The most distinctive residue at this site is a cysteine, set on a helix of the target among acidic side chains. The target is a DNA-binding transcriptional regulator of the HxlR family, from Pseudonocardiaceae. The binder is a 66-residue minibinder. Every structure here is a computed model, and every binding effect is a prediction from scoring the modelled interface; nothing was measured.

Target: METCRKASEAVRFTGTPTAQVINLLSTRWGVLTLEAVLEGGARFNELQRRLAGISHKVLIDTLRSLQRDGFVRGPLTDPRLTEYLLTPVGCELIELIDEIRCWSEDRWGQLRRARDEFDRARA

Starting binder: SLFDRLAASIPPEQRPADLDISVEREKRALQNAKARGASPAALEEITKNGAEFIAKKIEIFKKANQ

Predicted structure:
Amino acid sequence: METCRKASEAVRFTGTPTAQVINLLSTRWGVLTLEAVLEGGARFNELQRRLAGISHKVLIDTLRSLQRDGFVRGPLTDPRLTEYLLTPVGCELIELIDEIRCWSEDRWGQLRRARDEFDRARA
Amino acid sequence: SLFDRLAASIPPEQRPADLDISVEREKRALQNAKARGASPAALEEITKNGAEFIAKKIEIFKKANQ
Repeated sequence: METCRKASEAVRFTGTPTAQVINLLSTRWGVLTLEAVLEGGARFNELQRRLAGISHKVLIDTLRSLQRDGFVRGPLTDPRLTEYLLTPVGCELIELIDEIRCWSEDRWGQLRRARDEFDRARA
Repeated sequence: SLFDRLAASIPPEQRPADLDISVEREKRALQNAKARGASPAALEEITKNGAEFIAKKIEIFKKANQ
């Protein structure tokens, strides 16, 4: 566990740990559910109320994935639990998400200008 | 609190800002869980996971400063 693989190294993306995290980040409900568990956890019904518009089945599937991937502890990982809680790795992921959010927000105007210039050149 | 005691192994003037933020977040997590009537198993898990998370941040910081 000495070092993570750097971006300059040739790697196959599919099936890597990086791909798993990016897949989670690209789903609408994955990040929102992870964030809804933040700061003390929640029971299933509490999560469904916090996540307006999520179907029961989608929340079940999302929580199963988060438990399987090690970001959440809950009834599937510990039958004594009736709530969903962040793991230490889940807390670390939340911090990375916060960093990505701050980075993107700081650059929103710059990124939108680039998009507008691209679109204008092709209109 | 346990989280405050863990962080105290680093003098305040040397603590990274993100450690203090993490400590307060874990304290709020335990407080919120108690307020919603979380089960004893959940309170134990939050405490254990929070302590592990904070301890890891401290270890990473100390290793970086050797």

The cysteine is C91, with E92, E95 and D98 on the same stretch of helix. Nearby lie P88 and L85, then the basic residues R73 and R80. Further along are E39, the glycines G40 and G41, and E83. The starting binder meets this surface with its helices 2 and 3 and the loop between them. F53 packs against P88, C91, E92 and E95, while R25 pairs with D98 and E45 with R73.

Each mutant below is compared with the working design, which changes only when a mutant is predicted to bind better.

## Mutant 1: E52->D

In this binder, E52->D is predicted to reduce binding. Position 52 is on helix 3, where the glutamate of the working design packs against the target's P88. The aspartate has no steady contact with the target. Both side chains are acidic, so the likely reason is length: aspartate is one carbon shorter and seems not to reach the proline. A new salt bridge between the binder's R36 and the target's E83 does not make up for this in the prediction. The working design remains the starting binder.

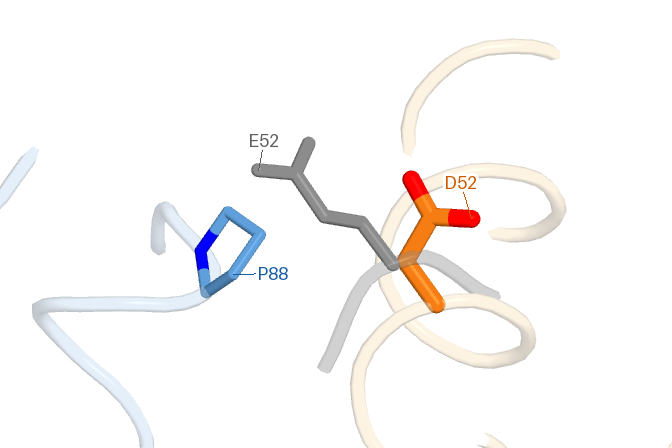
E52->D on the binder, with the old side chain in gray, the new one in orange and the target's P88 in blue. The close-ups each come from a single predicted structure, whose polar contacts are dashed; the text counts only contacts that most of the models share.

## Mutant 2: E26->M

E26->M / the target: predicted favorable. Position 26 is on helix 2, close to C91. The glutamate makes only marginal contact with that cysteine, whereas the methionine packs against it. A plausible reason is polarity: methionine is uncharged and largely nonpolar, so it suits C91 better than a carboxylate does, especially with the target's own acids nearby. Two salt bridges also appear, R25 with E95 and R36 with E83. The working design now carries M26.

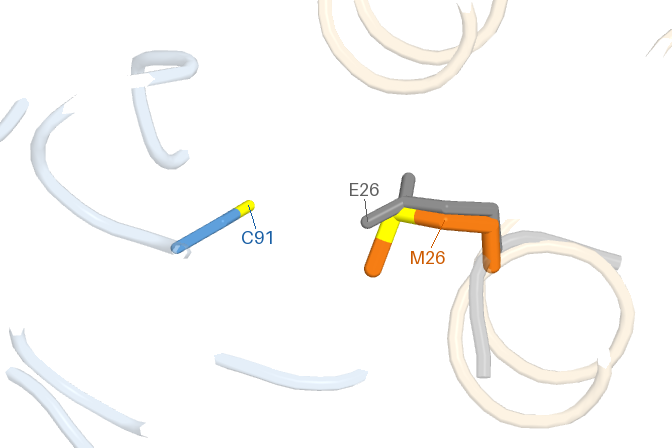
E26->M on the binder, beside the target's C91.

## Mutant 3: I60->D

Predicted consequence of I60->D: binding essentially preserved. I60 sits late in helix 3 and has no steady contact with the target. With aspartate there, the backbone of residue 60 forms a hydrogen bond with the backbone of the target's M1. The new side chain itself is not part of that bond, so the swap of isoleucine for an acid probably matters little here. The working design keeps I60.

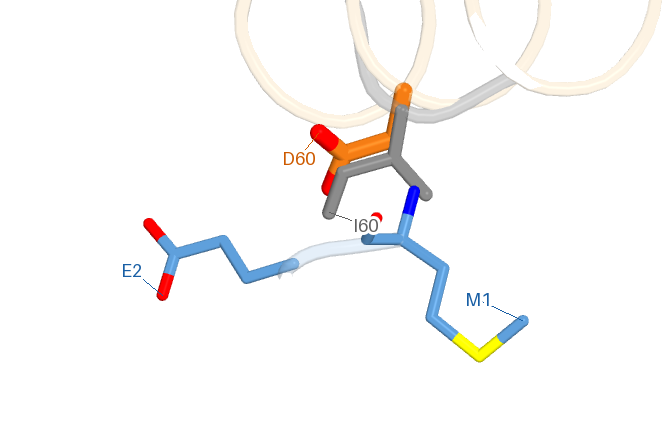
I60->D on the binder, near the target's M1 and E2.

## Mutant 4: E45->W/E52->F

In silico, the pair E45->W/E52->F should lower affinity for the target. Both positions are on helix 3. E45 packs on R73 and L85 and forms a salt bridge with R73, although D78 places a like charge nearby. W45 touches more of the target, packing on R73, L85, T87 and P88, and its side chain hydrogen-bonds to the backbone of L86. F52 still packs on P88. Yet the salt bridge to R73 is gone, along with R25's bridge to E95 and F53's packing on P88. Lost charge pairing may outweigh the added aromatic surface, but the two substitutions cannot be separated. The working design is unchanged.

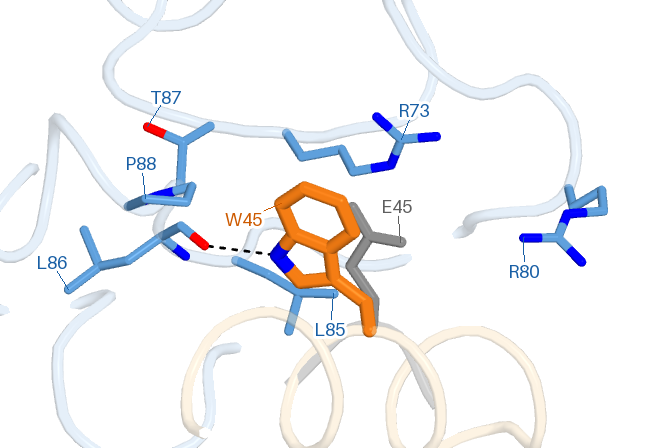
E45->W on the binder, with the target's R73, R80, L85, L86, T87 and P88.

## Mutant 5: E52->K

In this binder, E52->K is predicted to leave binding about the same. The lysine packs on P88, as the glutamate does. The charge is reversed while the contact survives, which suggests that reach toward the proline counts for more here than the sign of the charge. The working design retains E52.

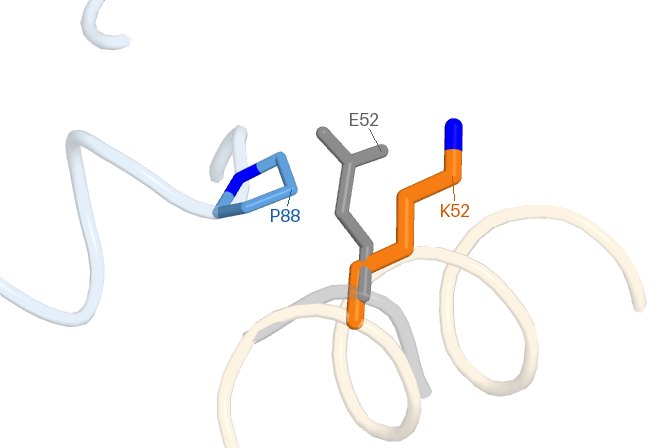
E52->K on the binder, against the target's P88.

## Mutant 6: R28->K

R28->K / the target: no clear effect predicted. R28, on helix 2, packs on the target's E39 and forms a salt bridge with it. The lysine keeps the positive charge but has no steady contact with the target. Since the prediction hardly moves, the pairing with E39 seems to add little at this position. The working design keeps R28.

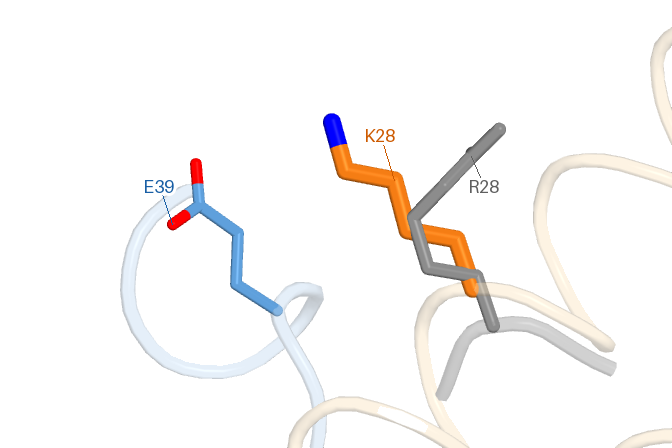
R28->K on the binder, near the target's E39.

## Mutant 7: N49->D/F53->G

Predicted consequence of N49->D/F53->G: strongly weakened binding. Both residues are on helix 3. The side chain of N49 hydrogen-bonds to the backbone of L86 and packs on P88; D49 keeps the proline contact and gains a salt bridge with R73. F53 covers P88, C91, E92 and E95, whereas G53, having no side chain, has no steady contact. M26 also loses its packing on C91, and E52 its packing on P88. The loss of the aromatic ring is a likely contributor, though the pair does not isolate it. The working design stands.

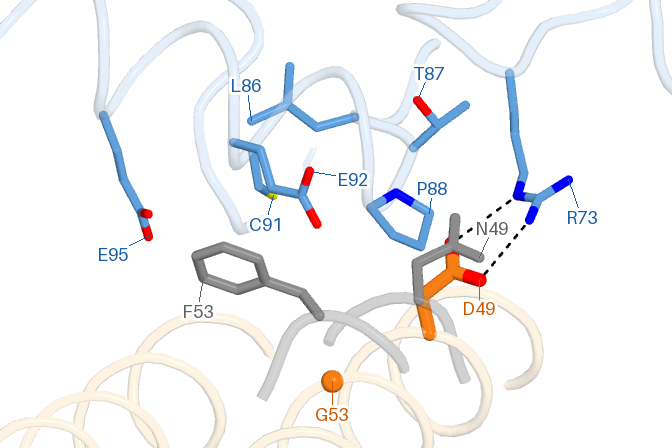
N49->D/F53->G on the binder, with the target's R73, L86, T87, P88, C91, E92 and E95.

## Mutant 8: A29->K/I46->T

In silico, A29->K/I46->T should lower affinity for the target by a wide margin. In the working design A29, on helix 2, packs on E39, and I46, on helix 3, packs on G40 and L85. The model does not place this mutant reliably on the target, so its new contacts cannot be read. One possibility is that threonine, smaller and more polar than isoleucine, fills the space beside L85 less well; the share due to K29 is unknown. The working design keeps A29 and I46.

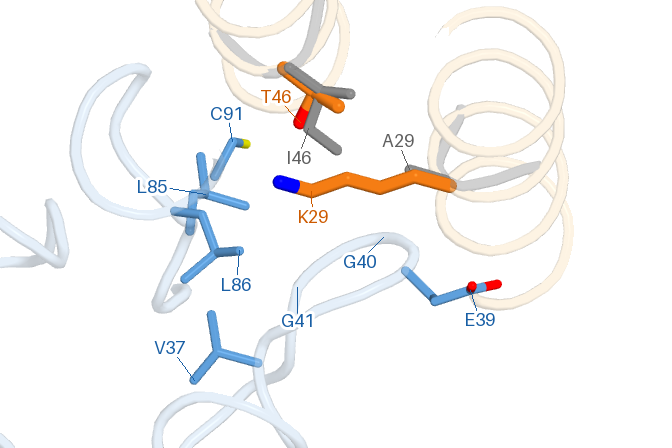
A29->K/I46->T laid onto the earlier design's pose, with the target's V37, E39, G40, G41, L85, L86 and C91.

## Mutant 9: R36->F/E45->N

In this binder, R36->F/E45->N is predicted to reduce binding severely. R36, at the end of helix 2, uses its side chain to hydrogen-bond to the backbone of G40 and G41, and it forms salt bridges with E46 and E83, despite R43 and R50 close by. F36 only packs on G40 and R50. On helix 3, N45 still packs on L85 but loses the salt bridge with R73. Both substitutions replace a charged side chain with a neutral one, a likely cause of the drop, though their shares are unknown. The working design keeps R36 and E45.

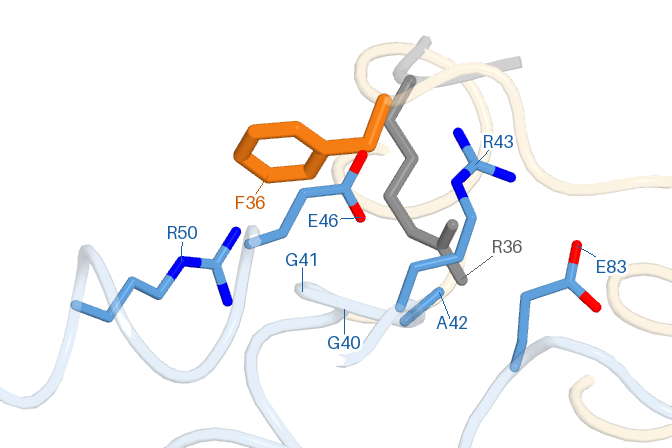
R36->F on the binder, with the target's G40, G41, A42, R43, E46, R50 and E83.

## Mutant 10: R25->N

R25->N / the target: predicted unfavorable. R25, on helix 2, packs on L38 and forms salt bridges with E95 and D98. N25 has no steady contact with the target. Asparagine is shorter and carries no charge, so it probably cannot replace arginine beside two acids. This substitution stands alone, so the predicted loss belongs to position 25. The working design keeps R25.

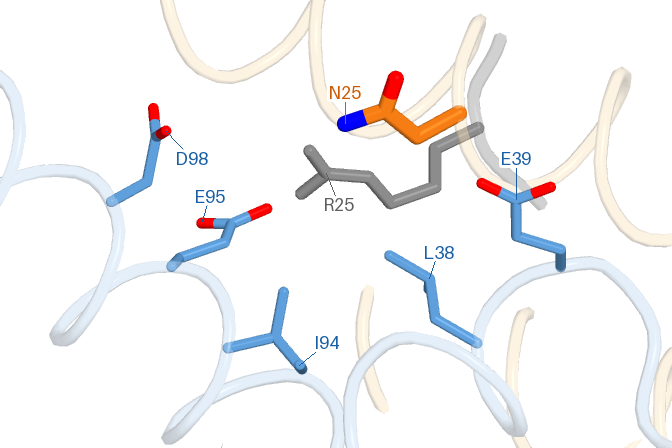
R25->N on the binder, with the target's L38, E39, I94, E95 and D98.

## Mutant 11: A29->S/N49->R

Predicted consequence of A29->S/N49->R: greatly weakened binding. In the working design A29 packs on E39, while N49 packs on P88 and hydrogen-bonds through its side chain to the backbone of L86. The model again gives no trustworthy placement, so contacts cannot explain the result. Arginine is much larger than asparagine and may not fit at position 49, but that is only a guess, and serine's part is unknown. The working design is unchanged.

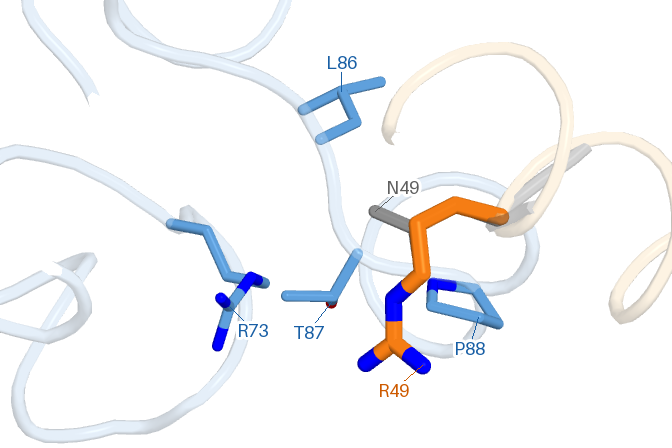
N49->R laid onto the earlier design's pose, with the target's R73, L86, T87 and P88.

## Mutant 12: N32->K/A42->G

In silico, N32->K/A42->G should not noticeably alter affinity for the target. On helix 2, the side chain of N32 hydrogen-bonds to the backbone of E39; K32 instead packs on E39 and forms a salt bridge with it. On helix 3, A42 packs on L85, while G42 makes only faint contact with L81, E83 and L85. The gain in charge pairing may offset the lost packing, or each change may be neutral alone. The working design keeps N32 and A42.

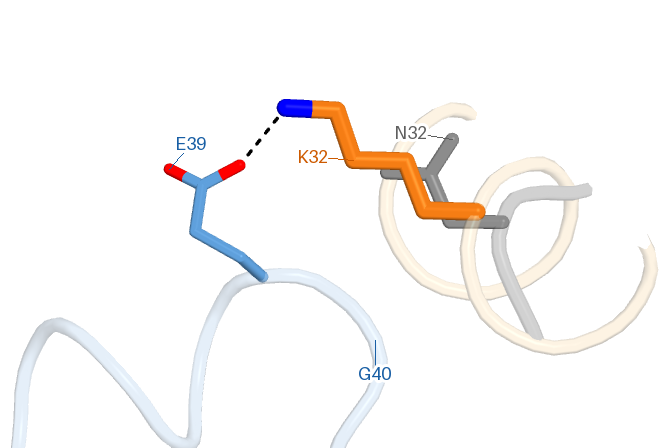
N32->K on the binder, with the target's E39 and G40.

## Mutant 13: R25->K/F53->R

In this binder, R25->K/F53->R is predicted to reduce binding sharply. K25 pairs with E39 and no longer with E95 or D98. R53 packs on C91 and forms a salt bridge with E95, but the phenylalanine's contacts with P88 and E92 are gone. S22 loses its hydrogen bond to E95, and M26 its packing on C91. A positive charge near E95 evidently does not compensate for everything lost, though the pair leaves the blame shared. The working design keeps R25 and F53.

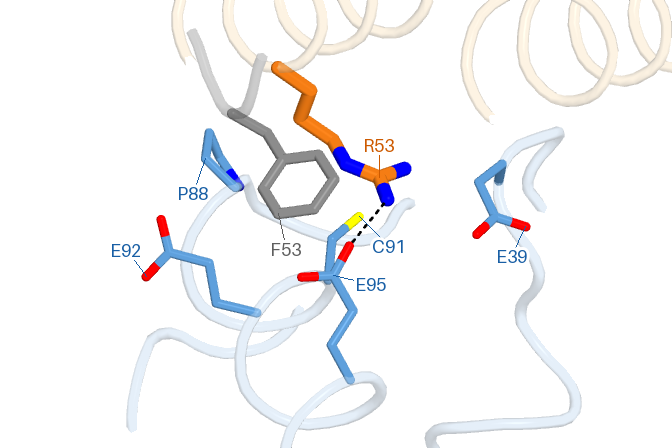
F53->R on the binder, with the target's E39, P88, C91, E92 and E95.

## Mutant 14: F53->W

F53->W / the target: predicted unfavorable. W53 packs on C91 and E95 and gains a hydrogen bond to E95, but gives up P88 and E92. Around it, M26 loses C91, R25 loses its salt bridge with E95, and the binder's D18 comes close to E95 with a like charge. Tryptophan is also aromatic, so the likely difficulty is its greater bulk, which may disturb the neighbouring contacts. The working design keeps F53.

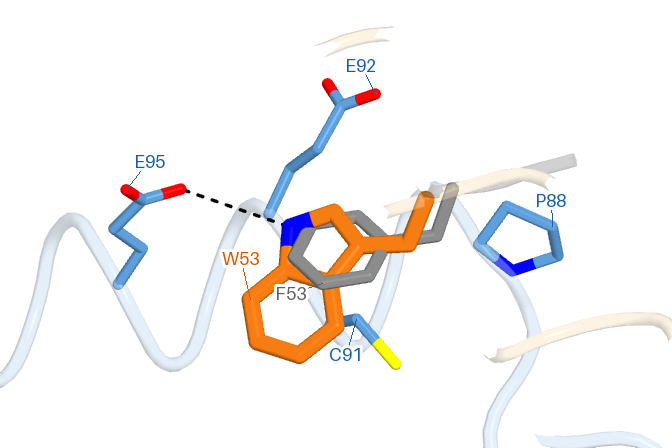
F53->W on the binder, with the target's P88, C91, E92 and E95.

## Mutant 15: S9->G/N49->A

Predicted consequence of S9->G/N49->A: strengthened binding. Position 9, on helix 1, has no steady contact with the target before or after. A49 gives up the side-chain hydrogen bond to the backbone of L86 but still packs on P88. Meanwhile A41 packs on R80, and E45 adds a salt bridge with R80. Small, nonpolar alanine may suit the proline better than asparagine does, but the gain belongs to the pair. The working design now carries G9, M26 and A49.

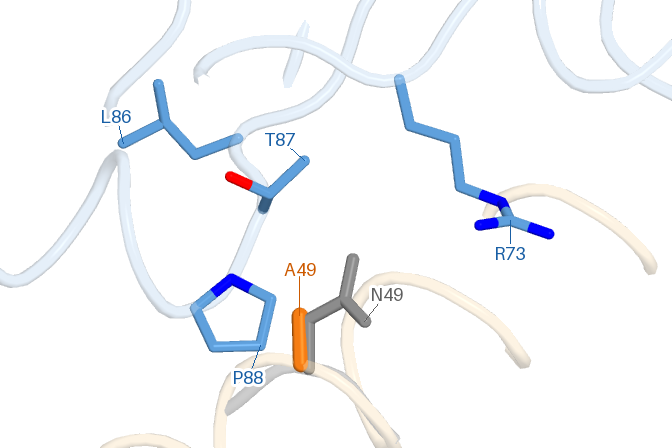
N49->A on the binder, with the target's R73, L86, T87 and P88.

## Mutant 16: A42->E

In silico, A42->E should lower affinity for the target by a large amount. A42 packs on L85. E42 packs on E83 instead, bringing two negative charges together. S39 loses its backbone hydrogen bond to E83, A41 its packing on R80, and E44 its salt bridge with R80. Repulsion between the two acids, along with the larger side chain, is a reasonable explanation. The working design keeps A42.

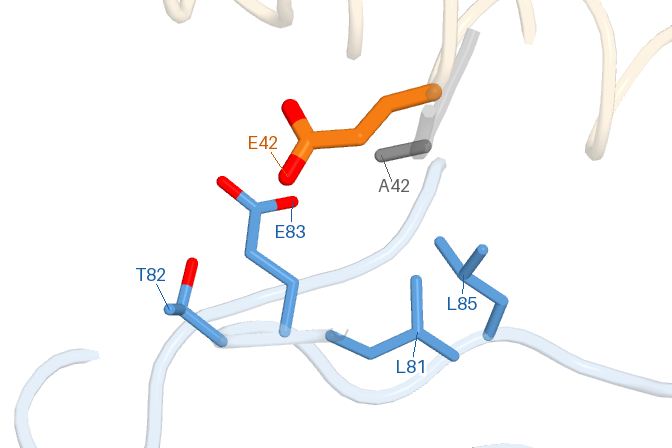
A42->E on the binder, with the target's L81, T82, E83 and L85.

## Mutant 17: A33->E/F53->Y

In this binder, A33->E/F53->Y is predicted to reduce binding greatly. In the working design A33, on helix 2, packs on G40, and F53 packs on C91, E92 and E95. The mutant has no reliable modelled placement, so its contacts explain nothing directly. Glutamate is far bulkier than alanine and could crowd the glycine; whether tyrosine's added hydroxyl also hurts cannot be told. The working design keeps A33 and F53.

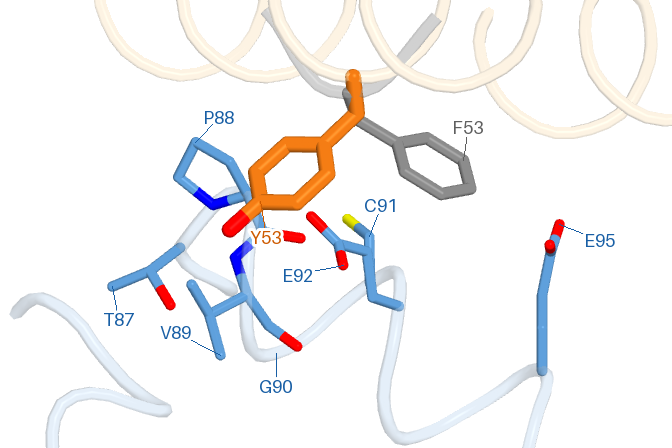
F53->Y laid onto the earlier design's pose, with the target's T87, P88, V89, G90, C91, E92 and E95.

## Mutant 18: A38->R

A38->R / the target: predicted favorable. A38, in the loop between helices 2 and 3, makes only slight contact with R43 and E83. R38 hydrogen-bonds through its side chain to the backbone of G40 and G41, forms a salt bridge with E46 and packs on E83. R36 shifts its hydrogen bonding from the backbone of G41 to that of E39, and E45 loses its packing on L85. Arginine's length and positive charge probably suit this acidic, glycine-lined corner, even with R43 close by. The working design now carries G9, M26, R38 and A49.

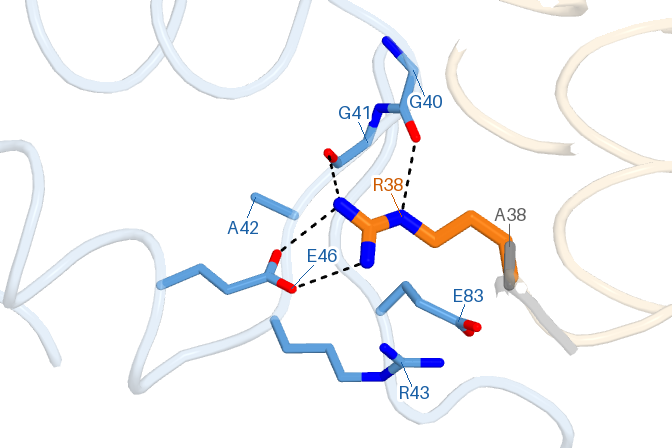
A38->R on the binder, with the target's G40, G41, A42, R43, E46 and E83.

## The best design overall

This last working design is the overall best, predicted to bind far better than the starting binder. It differs by S9->G, E26->M, A38->R and N49->A.

Best binder: SLFDRLAAGIPPEQRPADLDISVERMKRALQNAKARGRSPAALEEITKAGAEFIAKKIEIFKKANQ

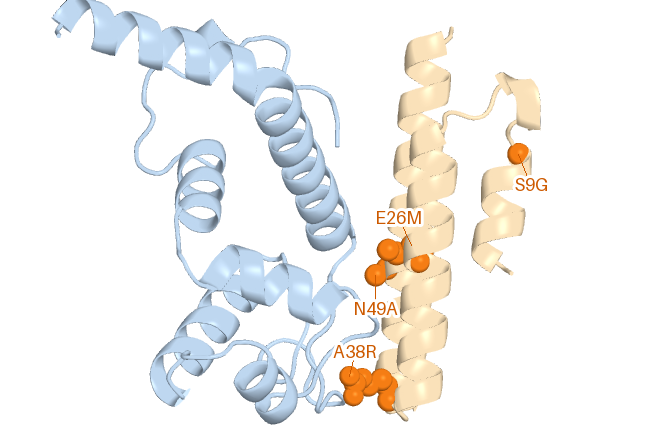
The whole complex, target in pale blue and binder in pale orange, with the side chains that differ from the starting binder shown as orange spheres.

## What this target wants from a binder

Around C91, the predictions favor nonpolar side chains: methionine at 26 and phenylalanine at 53. Tryptophan alone at 53 is predicted to be worse, and glycine, arginine and tyrosine all appear in poorly ranked pairs. Beside them, the acids E95 and D98 call for arginine at 25; asparagine is predicted to weaken binding, and lysine was tried only together with a change at 53.

Along P88, position 52 needs reach more than a particular charge: glutamate and lysine rank alike, while aspartate falls short. At 49, alanine appears in a favorable pair, and aspartate and arginine in unfavorable ones, so a small, uncharged residue looks the safer choice.

Near G40, G41, E46 and E83, a long, positively charged side chain is favored at 38, and probably at 36 too. Position 42 should stay small and must not be acidic, since E83 is close. Alanine at 29 and 33 and isoleucine at 46 are best left alone, though their replacements were tested only in pairs. Toward R73 and R80, glutamate at 45 offers matching charge, and both pairs that removed it are predicted to be worse.

Not every contact matters equally. Losing R28's pairing with E39 costs almost nothing in the prediction, and W45 shows that more contact does not guarantee a better design. The predictions favor matching charge and size to each patch while leaving the neighbouring contacts undisturbed.